Interviewer: The target is an E2 ubiquitin-conjugating enzyme, with this sequence: MSTPARRRLMRDFKRLQEDPPVGVSGAPSENNIMQWNAVIFGPEGTPFEDGTFKLIIEFSEEYPNKPPTVRFLSKMFHPNVYADGSICLDILQNRWSPTYDVSSILTSIQSLLDEPNPNSPANSQAAQLYQENKREYEKRVSAIVEQSWNDS

The starting design is a 90-residue minibinder: MSVVELLMRRVRRQQAELLDQLEKILADDDDDDDDDFDEFLREIFKQFMKNRFLLLKRIRRIFRKQRRRRRRRRDDDDDDDDDDDDEERR

The predicted pose of the binder on its target:
Amino acid sequence: MSTPARRRLMRDFKRLQEDPPVGVSGAPSENNIMQWNAVIFGPEGTPFEDGTFKLIIEFSEEYPNKPPTVRFLSKMFHPNVYADGSICLDILQNRWSPTYDVSSILTSIQSLLDEPNPNSPANSQAAQLYQENKREYEKRVSAIVEQSWNDS
Amino acid sequence: MSVVELLMRRVRRQQAELLDQLEKILADDDDDDDDDFDEFLREIFKQFMKNRFLLLKRIRRIFRKQRRRRRRRRDDDDDDDDDDDDEERR
């Protein structure tokens, strides 16, 4: 049965294909419209440049009244990304708004790659290097960028 | 414009008909036929996903070649206008 959440996700999909933000891509999985596969390309001029990071997004039937869950599948090294790939980002939690859609979710995550939030550390080693040793931080990020080209 | 954006624009143009079909579904007042609706959507997304996997594989190959070339050139002050080499790196 077509549900309000499923129809909203179709509108999100169409908007994402017709007016895509720079460097993001997403689509429902072929067997489950409530689960999407996404790719975020690392922004130019950042340590993440040329990264091709895969994500999975899982929606409930309460979408868009409740946020989806979003997790990196690609290995990541970032102050606000947990080891299991989950993301510490306010719009996915207490600052969610039903007016946000998949496009704004992906662009917010892409912006987070270049602008870590010091108030939401999820990876203490990445957070420490970001603040205290930018050269080593960028070296660690460069390694996961290269890994992103070979993950499945 | 980046290589990623150029390739994504090409895919979008190729899929314009499928996007028009999706627009008709969203505008249709008759949405009680949910088994046929779900089956149709699965076929549309299957076609989209197939093309996206092929595109991502090509983009990753380009990035691997570009990173290897920059490392060999060092200071990267050479021009980068020729990236059509298909050589494998691993």
């Amino acid at each position: 049965m077509s549900t309000p959440a499923r129809r909203r996700l179709m509108r999100d999909f169409k908007r994402l294909q017709e007016d895509p933000p720079v460097g993001v891509s997403g689509a429902p999985s072929e067997n489950n419209i409530m689960q999407w596969n996404a790719v975020i390309f690392g922004p130019e001029g950042t340590p993440f440049e040329d990264g091709t990071f895969k994500l999975i997004i899982e929606f409930s039937e309460e979408y868009p009244n409740k946020p989806p869950t979003v997790r990196f599948l690609s290995k990541m090294f970032h102050p606000n990304v947990y080891a299991d790939g989950s993301i510490c980002l306010d719009i996915l939690q207490n600052r969610w708004s039903p007016t946000y859609d998949v496009s704004s979710i992906l662009t917010s995550i892409q912006s987070l790659l270049d602008e870590p939030n010091p108030n939401s550390p999820a990876n203490s080693q990445a957070a420490q290097l970001y603040q205290e040793n930018k050269r080593e931080y960028e070296k660690r990020v460069s390694a996961i960028v290269e890994q992103s080209w070979n993950d499945s | 414009m980046s290589v990623v954006e150029l390739l994504m624009r090409r895919v979008r143009r190729q899929q314009a008909e499928l996007l028009d079909q999706l627009e008709k579904i969203l505008a249709d007042d008759d949405d009680d036929d949910d088994d046929d609706f779900d089956e149709f959507l699965r076929e549309i997304f299957k076609q989209f996903m197939k093309n996206r996997f092929l595109l991502l594989k090509r983009i990753r190959r380009i990035f691997r070649k570009q990173r290897r070339r920059r490392r060999r050139r060092r200071d990267d002050d050479d021009d980068d206008d020729d990236d059509d080499d298909d050589e494998e790196r691993r």

Where is the site?

Designer: It covers the target's strands around S25, F41 and T52, with the helix carrying F13 and Q17 on one side and the helix carrying W149 on the other. The starting design has no reliable placement on the target. All structures and binding effects here come from prediction, not from laboratory measurement.

Interviewer: What happens with L55M, in the binder's second helix?

Designer: The variant ranks better and becomes the current lead. The binder now takes a defined position, with M55 just grazing the target's S25. Methionine is more flexible than branched leucine and may fit more easily, but so light a touch doesn't explain the gain.

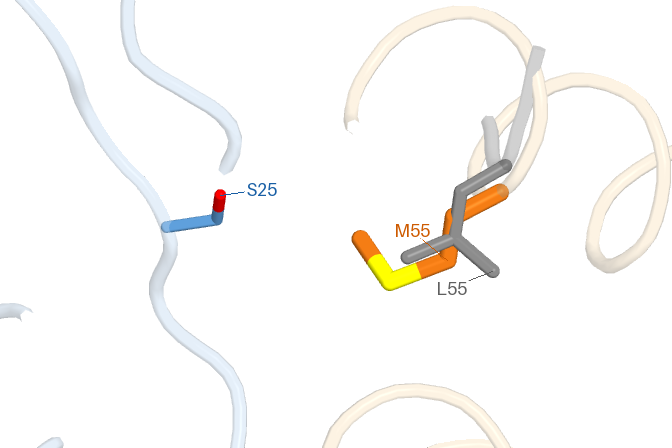
L55M beside the target's S25, with the old side chain in gray, the new one in orange and target residues in blue. Only one of the repeated predictions is pictured each time, with dashes for its possible hydrogen bonds; the text counts only contacts that most of the models share.

Interviewer: And F45Q, in the same helix?

Designer: Predicted affinity is far lower, so phenylalanine stays. Its ring rests against the target's M10, F13, P28 and I33, a hydrophobic cluster. With glutamine the binder can no longer be placed reliably, probably because a polar amide is a poor substitute on that greasy surface.

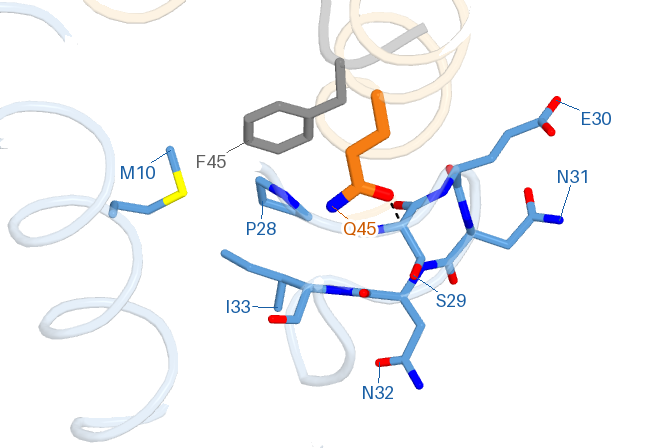
F45Q with the target's M10, P28, E30 and I33 among the residues drawn.

Interviewer: What about E23N, in the first helix?

Designer: This is a better predicted binder, and it takes over as the current lead. Glutamate forms a salt bridge with the target's K14 but also sits near its negative E18. Neutral asparagine still lies against K14, which suggests that removing the repulsion is worth more than the bridge. Elsewhere, the binder's M49 picks up the target's A27, while the binder's L26 leaves the target's M1.

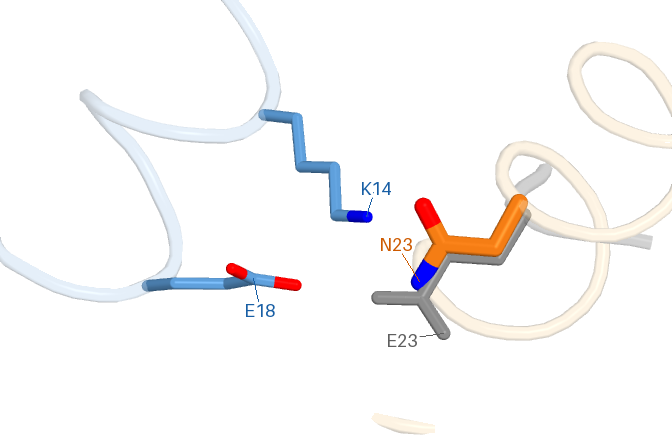
E23N with the target's K14 and E18.

Interviewer: How does R67Y, late in the second helix, compare?

Designer: It ranks about the same and isn't kept. Both side chains lie against the target's E146 and W149, and tyrosine adds a hydrogen bond to E146. Other contacts shift, including the loss of a salt bridge from the binder's R71 to E146, so gains and losses may cancel.

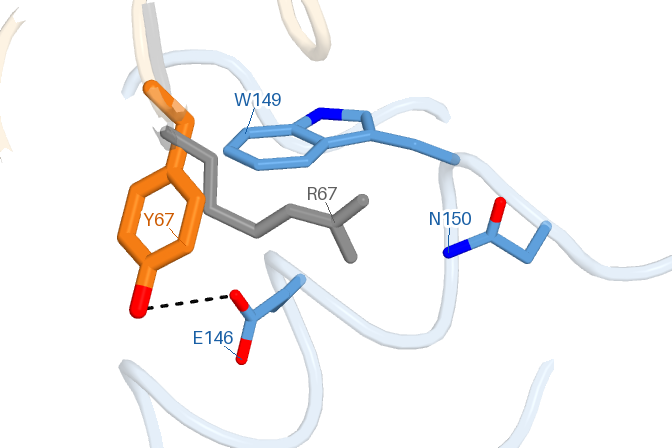
R67Y with the target's E146, W149 and N150.

Interviewer: Suppose D34E in the connecting loop comes together with R42Y and F63V in the second helix?

Designer: The modelled interaction gets far weaker, and all three are dropped. No dependable pose remains. In the current lead, D34 has no lasting contact, R42 leans on the target's E30, and F63 covers the target's D50, T52 and W149. Shrinking that ring to valine is a plausible cause, but this variant can't separate the changes.

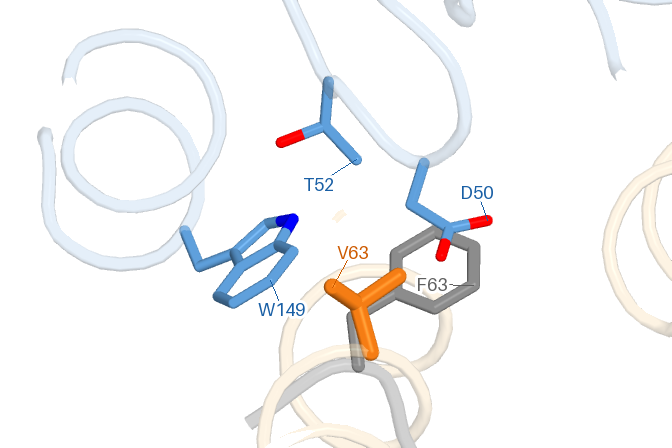
F63V, laid onto the earlier design's pose, with the target's D50, T52 and W149.

Interviewer: What does F45L do?

Designer: It ranks far worse, so F45 remains. The binder again has no settled position, even though leucine is hydrophobic. Taken with glutamine, this suggests that the target's M10, F13, P28 and I33 need the size and flat shape of the ring as well as its greasiness.

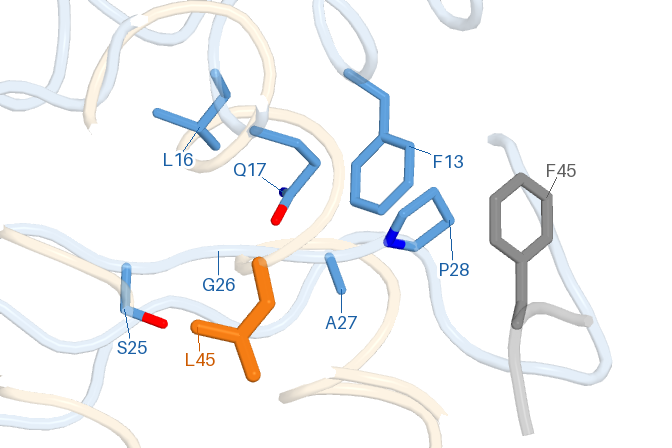
F45L, laid onto the earlier design's pose, with target residues including F13, Q17, A27 and P28.

Interviewer: And shortening a first-helix side chain with Q15N?

Designer: Predicted affinity is higher, making this the current lead. Either amide only brushes the target's Q17, so the local contact offers no explanation. The gain may be indirect: the binder's R12 now hydrogen bonds to the backbone of the target's E18, and the binder's M49 moves from the target's A27 and N37 to S29.

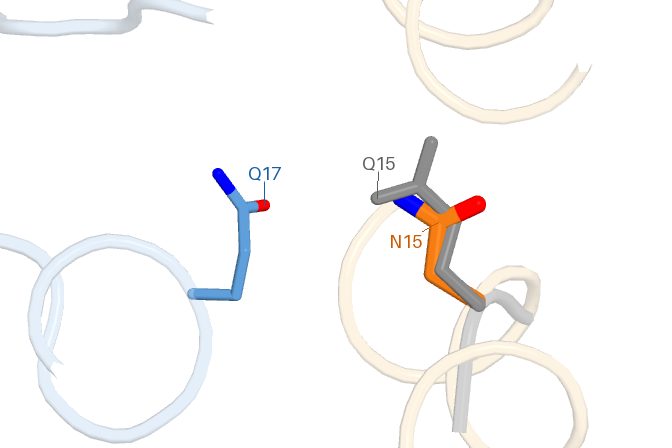
Q15N with the target's Q17.

Interviewer: What comes of M49N, R60Q and R67E together, all in the second helix?

Designer: The variant is superior by the score, and all three pass into the current lead. N49 trades methionine's packing on the target's S29 and E30 for a hydrogen bond to the backbone of its P28. Q60 gives up arginine's salt bridge with the target's D151 but hydrogen bonds to it, keeps bonds to T52 and the S148 backbone, and no longer puts a positive charge beside K54.

Interviewer: And position 67?

Designer: E67 still rests on the target's W149, but a salt bridge with its E146 becomes a pairing of like charges, which looks unfavorable. The binder's K57 also comes near the target's K54 while bonding to the D151 backbone. No single change can be credited.

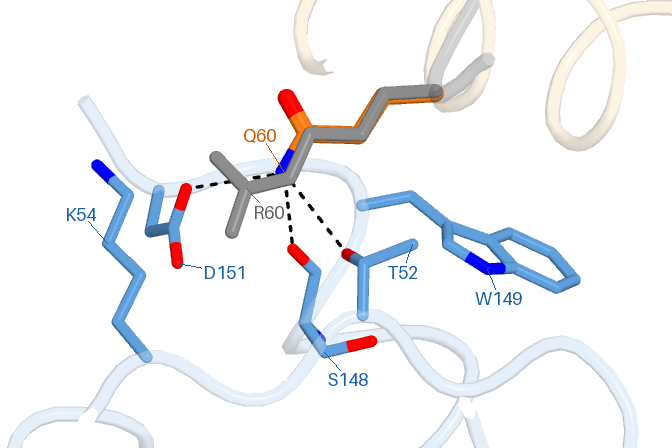
R60Q with the target's T52, K54, S148, W149 and D151.

Interviewer: Does K46R, also in that helix, make a difference?

Designer: Predicted affinity is essentially unchanged, and lysine stays. Both lie against the target's E30, and arginine adds a salt bridge. If that pair is exposed to water, it may be worth little. The binder's E5 also loses touch with the target's V22.

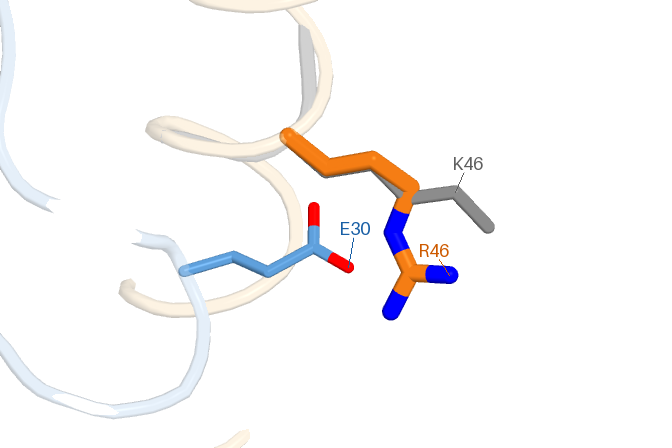
K46R with the target's E30.

Interviewer: What about reversing a charge one turn along, with K50E?

Designer: The variant ranks level with the current lead and is set aside. Neither side chain makes a steady contact with the target, which probably explains why the charge matters so little.

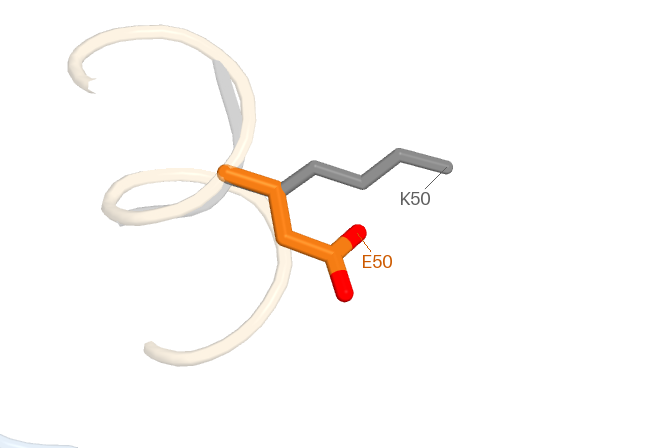
K50E, with no target residue close enough to be drawn.

Interviewer: And L19M, in the first helix?

Designer: The modelled interaction is about as strong as before, so leucine remains. It packs against the target's Q17, while the longer methionine also reaches K14 and E18. These neighbors are polar, so extra hydrophobic contact may bring little.

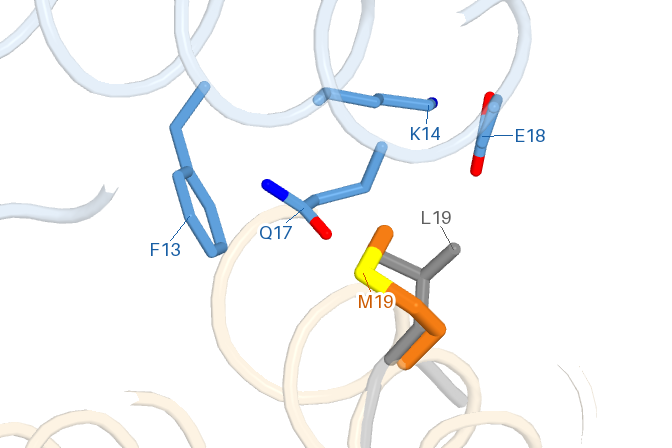
L19M with the target's F13, K14, Q17 and E18.

Interviewer: How does the loop change D33Q fare?

Designer: It is an equally good predicted binder and isn't adopted. Aspartate skims the target's S2, whereas glutamine rests on its M1. The end of a chain is often mobile and may offer little to hold.

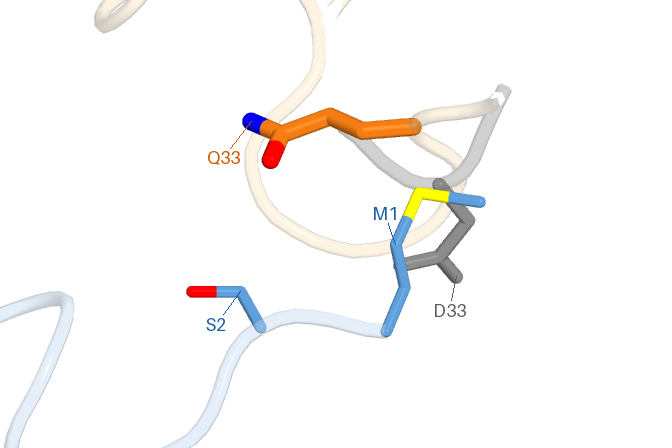
D33Q with the target's M1 and S2.

Interviewer: What happens with F48E, in the second helix?

Designer: This is a far poorer predicted binder, so F48 stays. The ring packs against the target's F13 and Q17, and with glutamate the pose becomes uncertain. The likely cost is losing aromatic packing while putting a charge beside a nonpolar ring.

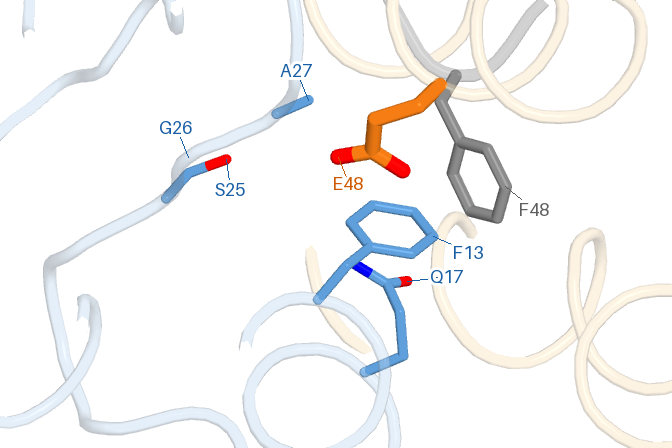
F48E with the target's F13, Q17, S25, G26 and A27.

Interviewer: And R42Q, earlier in that helix?

Designer: By the score it is a tie, and arginine is retained. Glutamine hardly reaches the target's E30, where arginine packs, and the binder's E5 slips off the target's V22. A positive charge seems dispensable at 42, though that doesn't tell us whether tyrosine is tolerated.

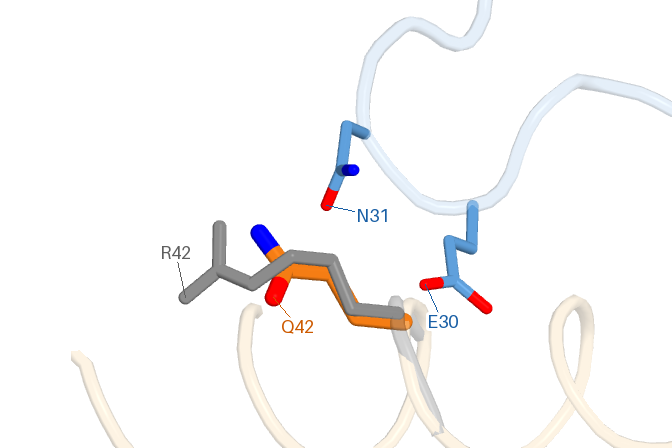
R42Q with the target's E30 and N31.

Interviewer: What does D33E do in the loop?

Designer: Predicted affinity holds steady, and the current lead stands. The longer acid makes fuller contact with the target's S2. As with glutamine, more contact with this end of the target brings no evident benefit.

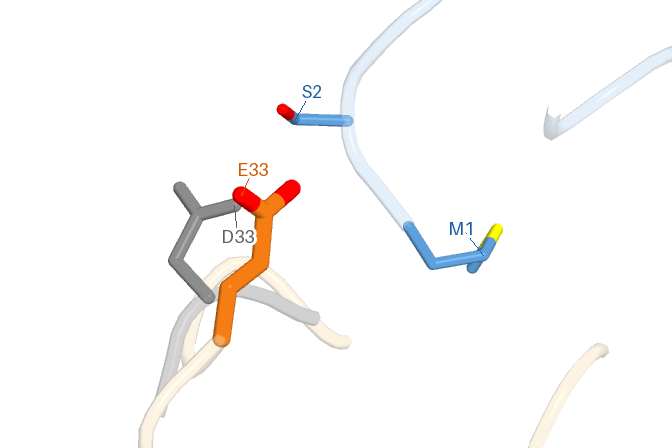
D33E with the target's M1 and S2.

Interviewer: Suppose L19M and D33Q are combined with F53E, in the second helix?

Designer: The variant ranks about the same, and none of it is carried forward. M19 again spans the target's K14, Q17 and E18, while Q33 has no stable partner. F53 makes no steady target contact, and its replacement forms a salt bridge with the target's K54. Meanwhile, the binder's K57 moves away from K54 and loses its bond to the target's D151, and the binder's E5 leaves the target's V22. This phenylalanine appears replaceable, presumably because it covers nothing on the target.

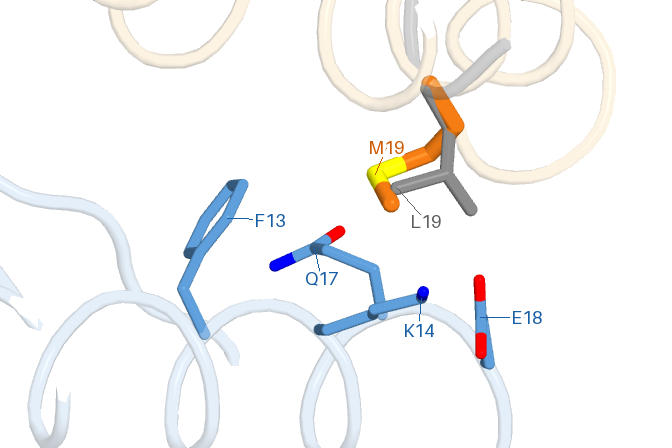
L19M in the combined variant, with the target's F13, K14, Q17 and E18.

Interviewer: What about R12F, in the first helix?

Designer: The modelled interaction is neither stronger nor weaker, so R12 is kept. Arginine hydrogen bonds to the backbone of the target's E18 and rests on P20. Phenylalanine packs against both, and the binder's L19 also gains contact with E18. Packing may make up for the lost bond.

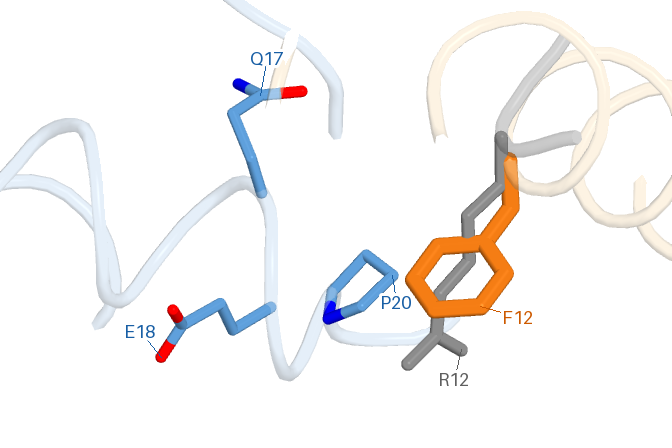
R12F with the target's Q17, E18 and P20.

Interviewer: And S2T, at the binder's beginning, together with D33Q and K46R?

Designer: Predicted affinity is much the same, and the current lead is unchanged. Threonine, like serine, only grazes the target's E44, and Q33 brushes the target's M1. R46 lies against the target's E30, here without a salt bridge, so that bridge seems unreliable.

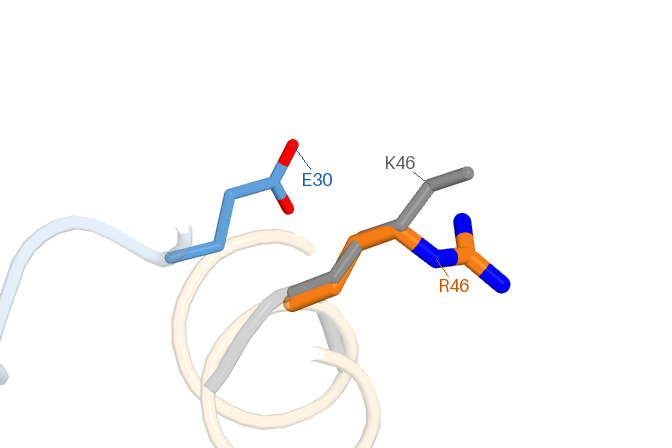
K46R in the combined variant, with the target's E30.

Interviewer: Which design is best overall?

Designer: The one carrying Q15N, E23N, M49N, L55M, R60Q and R67E. It ranks far better than the start and has a confidently predicted interface. Its sequence is: MSVVELLMRRVRRQNAELLDQLNKILADDDDDDDDDFDEFLREIFKQFNKNRFLMLKRIQRIFRKQERRRRRRRDDDDDDDDDDDDEERR

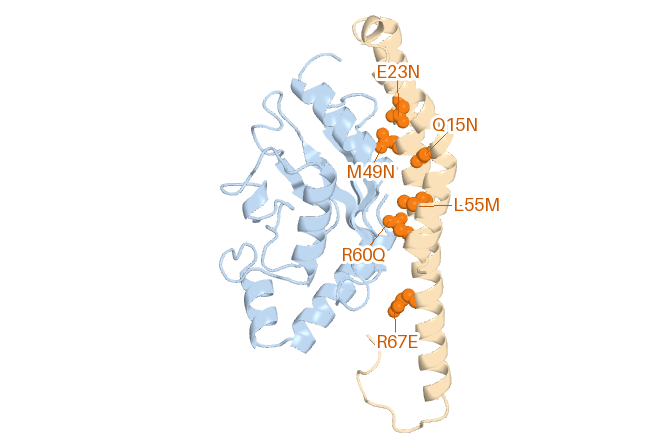
The final complex, with the target in pale blue, the binder in pale orange and side chains that differ from the start as orange spheres.

Interviewer: So what does this target want from a binder?

Designer: The predictions favor aromatic rings at binder positions 45 and 48, against the hydrophobic patch around the target's F13. F63, over the target's T52 and W149, is probably worth keeping too, although it is never changed alone. The binder's V4, M8, M55, L56 and I59 gather on the target's F41 in the final model, and of these only position 55 is varied, with methionine preferred to leucine.

Where the target mixes charges, the predictions lean toward neutral amides: the binder's N23, which ends up hydrogen bonded to the target's K14, and Q60 near its K54 and D151. Support for Q60, like that for N49 and E67, comes only from their combination. Asparagine is also favored at 15, for unclear reasons.

Avoid smaller or polar replacements at 45 and an acid at 48. Added salt bridges or packing around binder positions 12, 19, 33, 46 and 53 bring no predicted gain, so keeping the central rings in place comes first.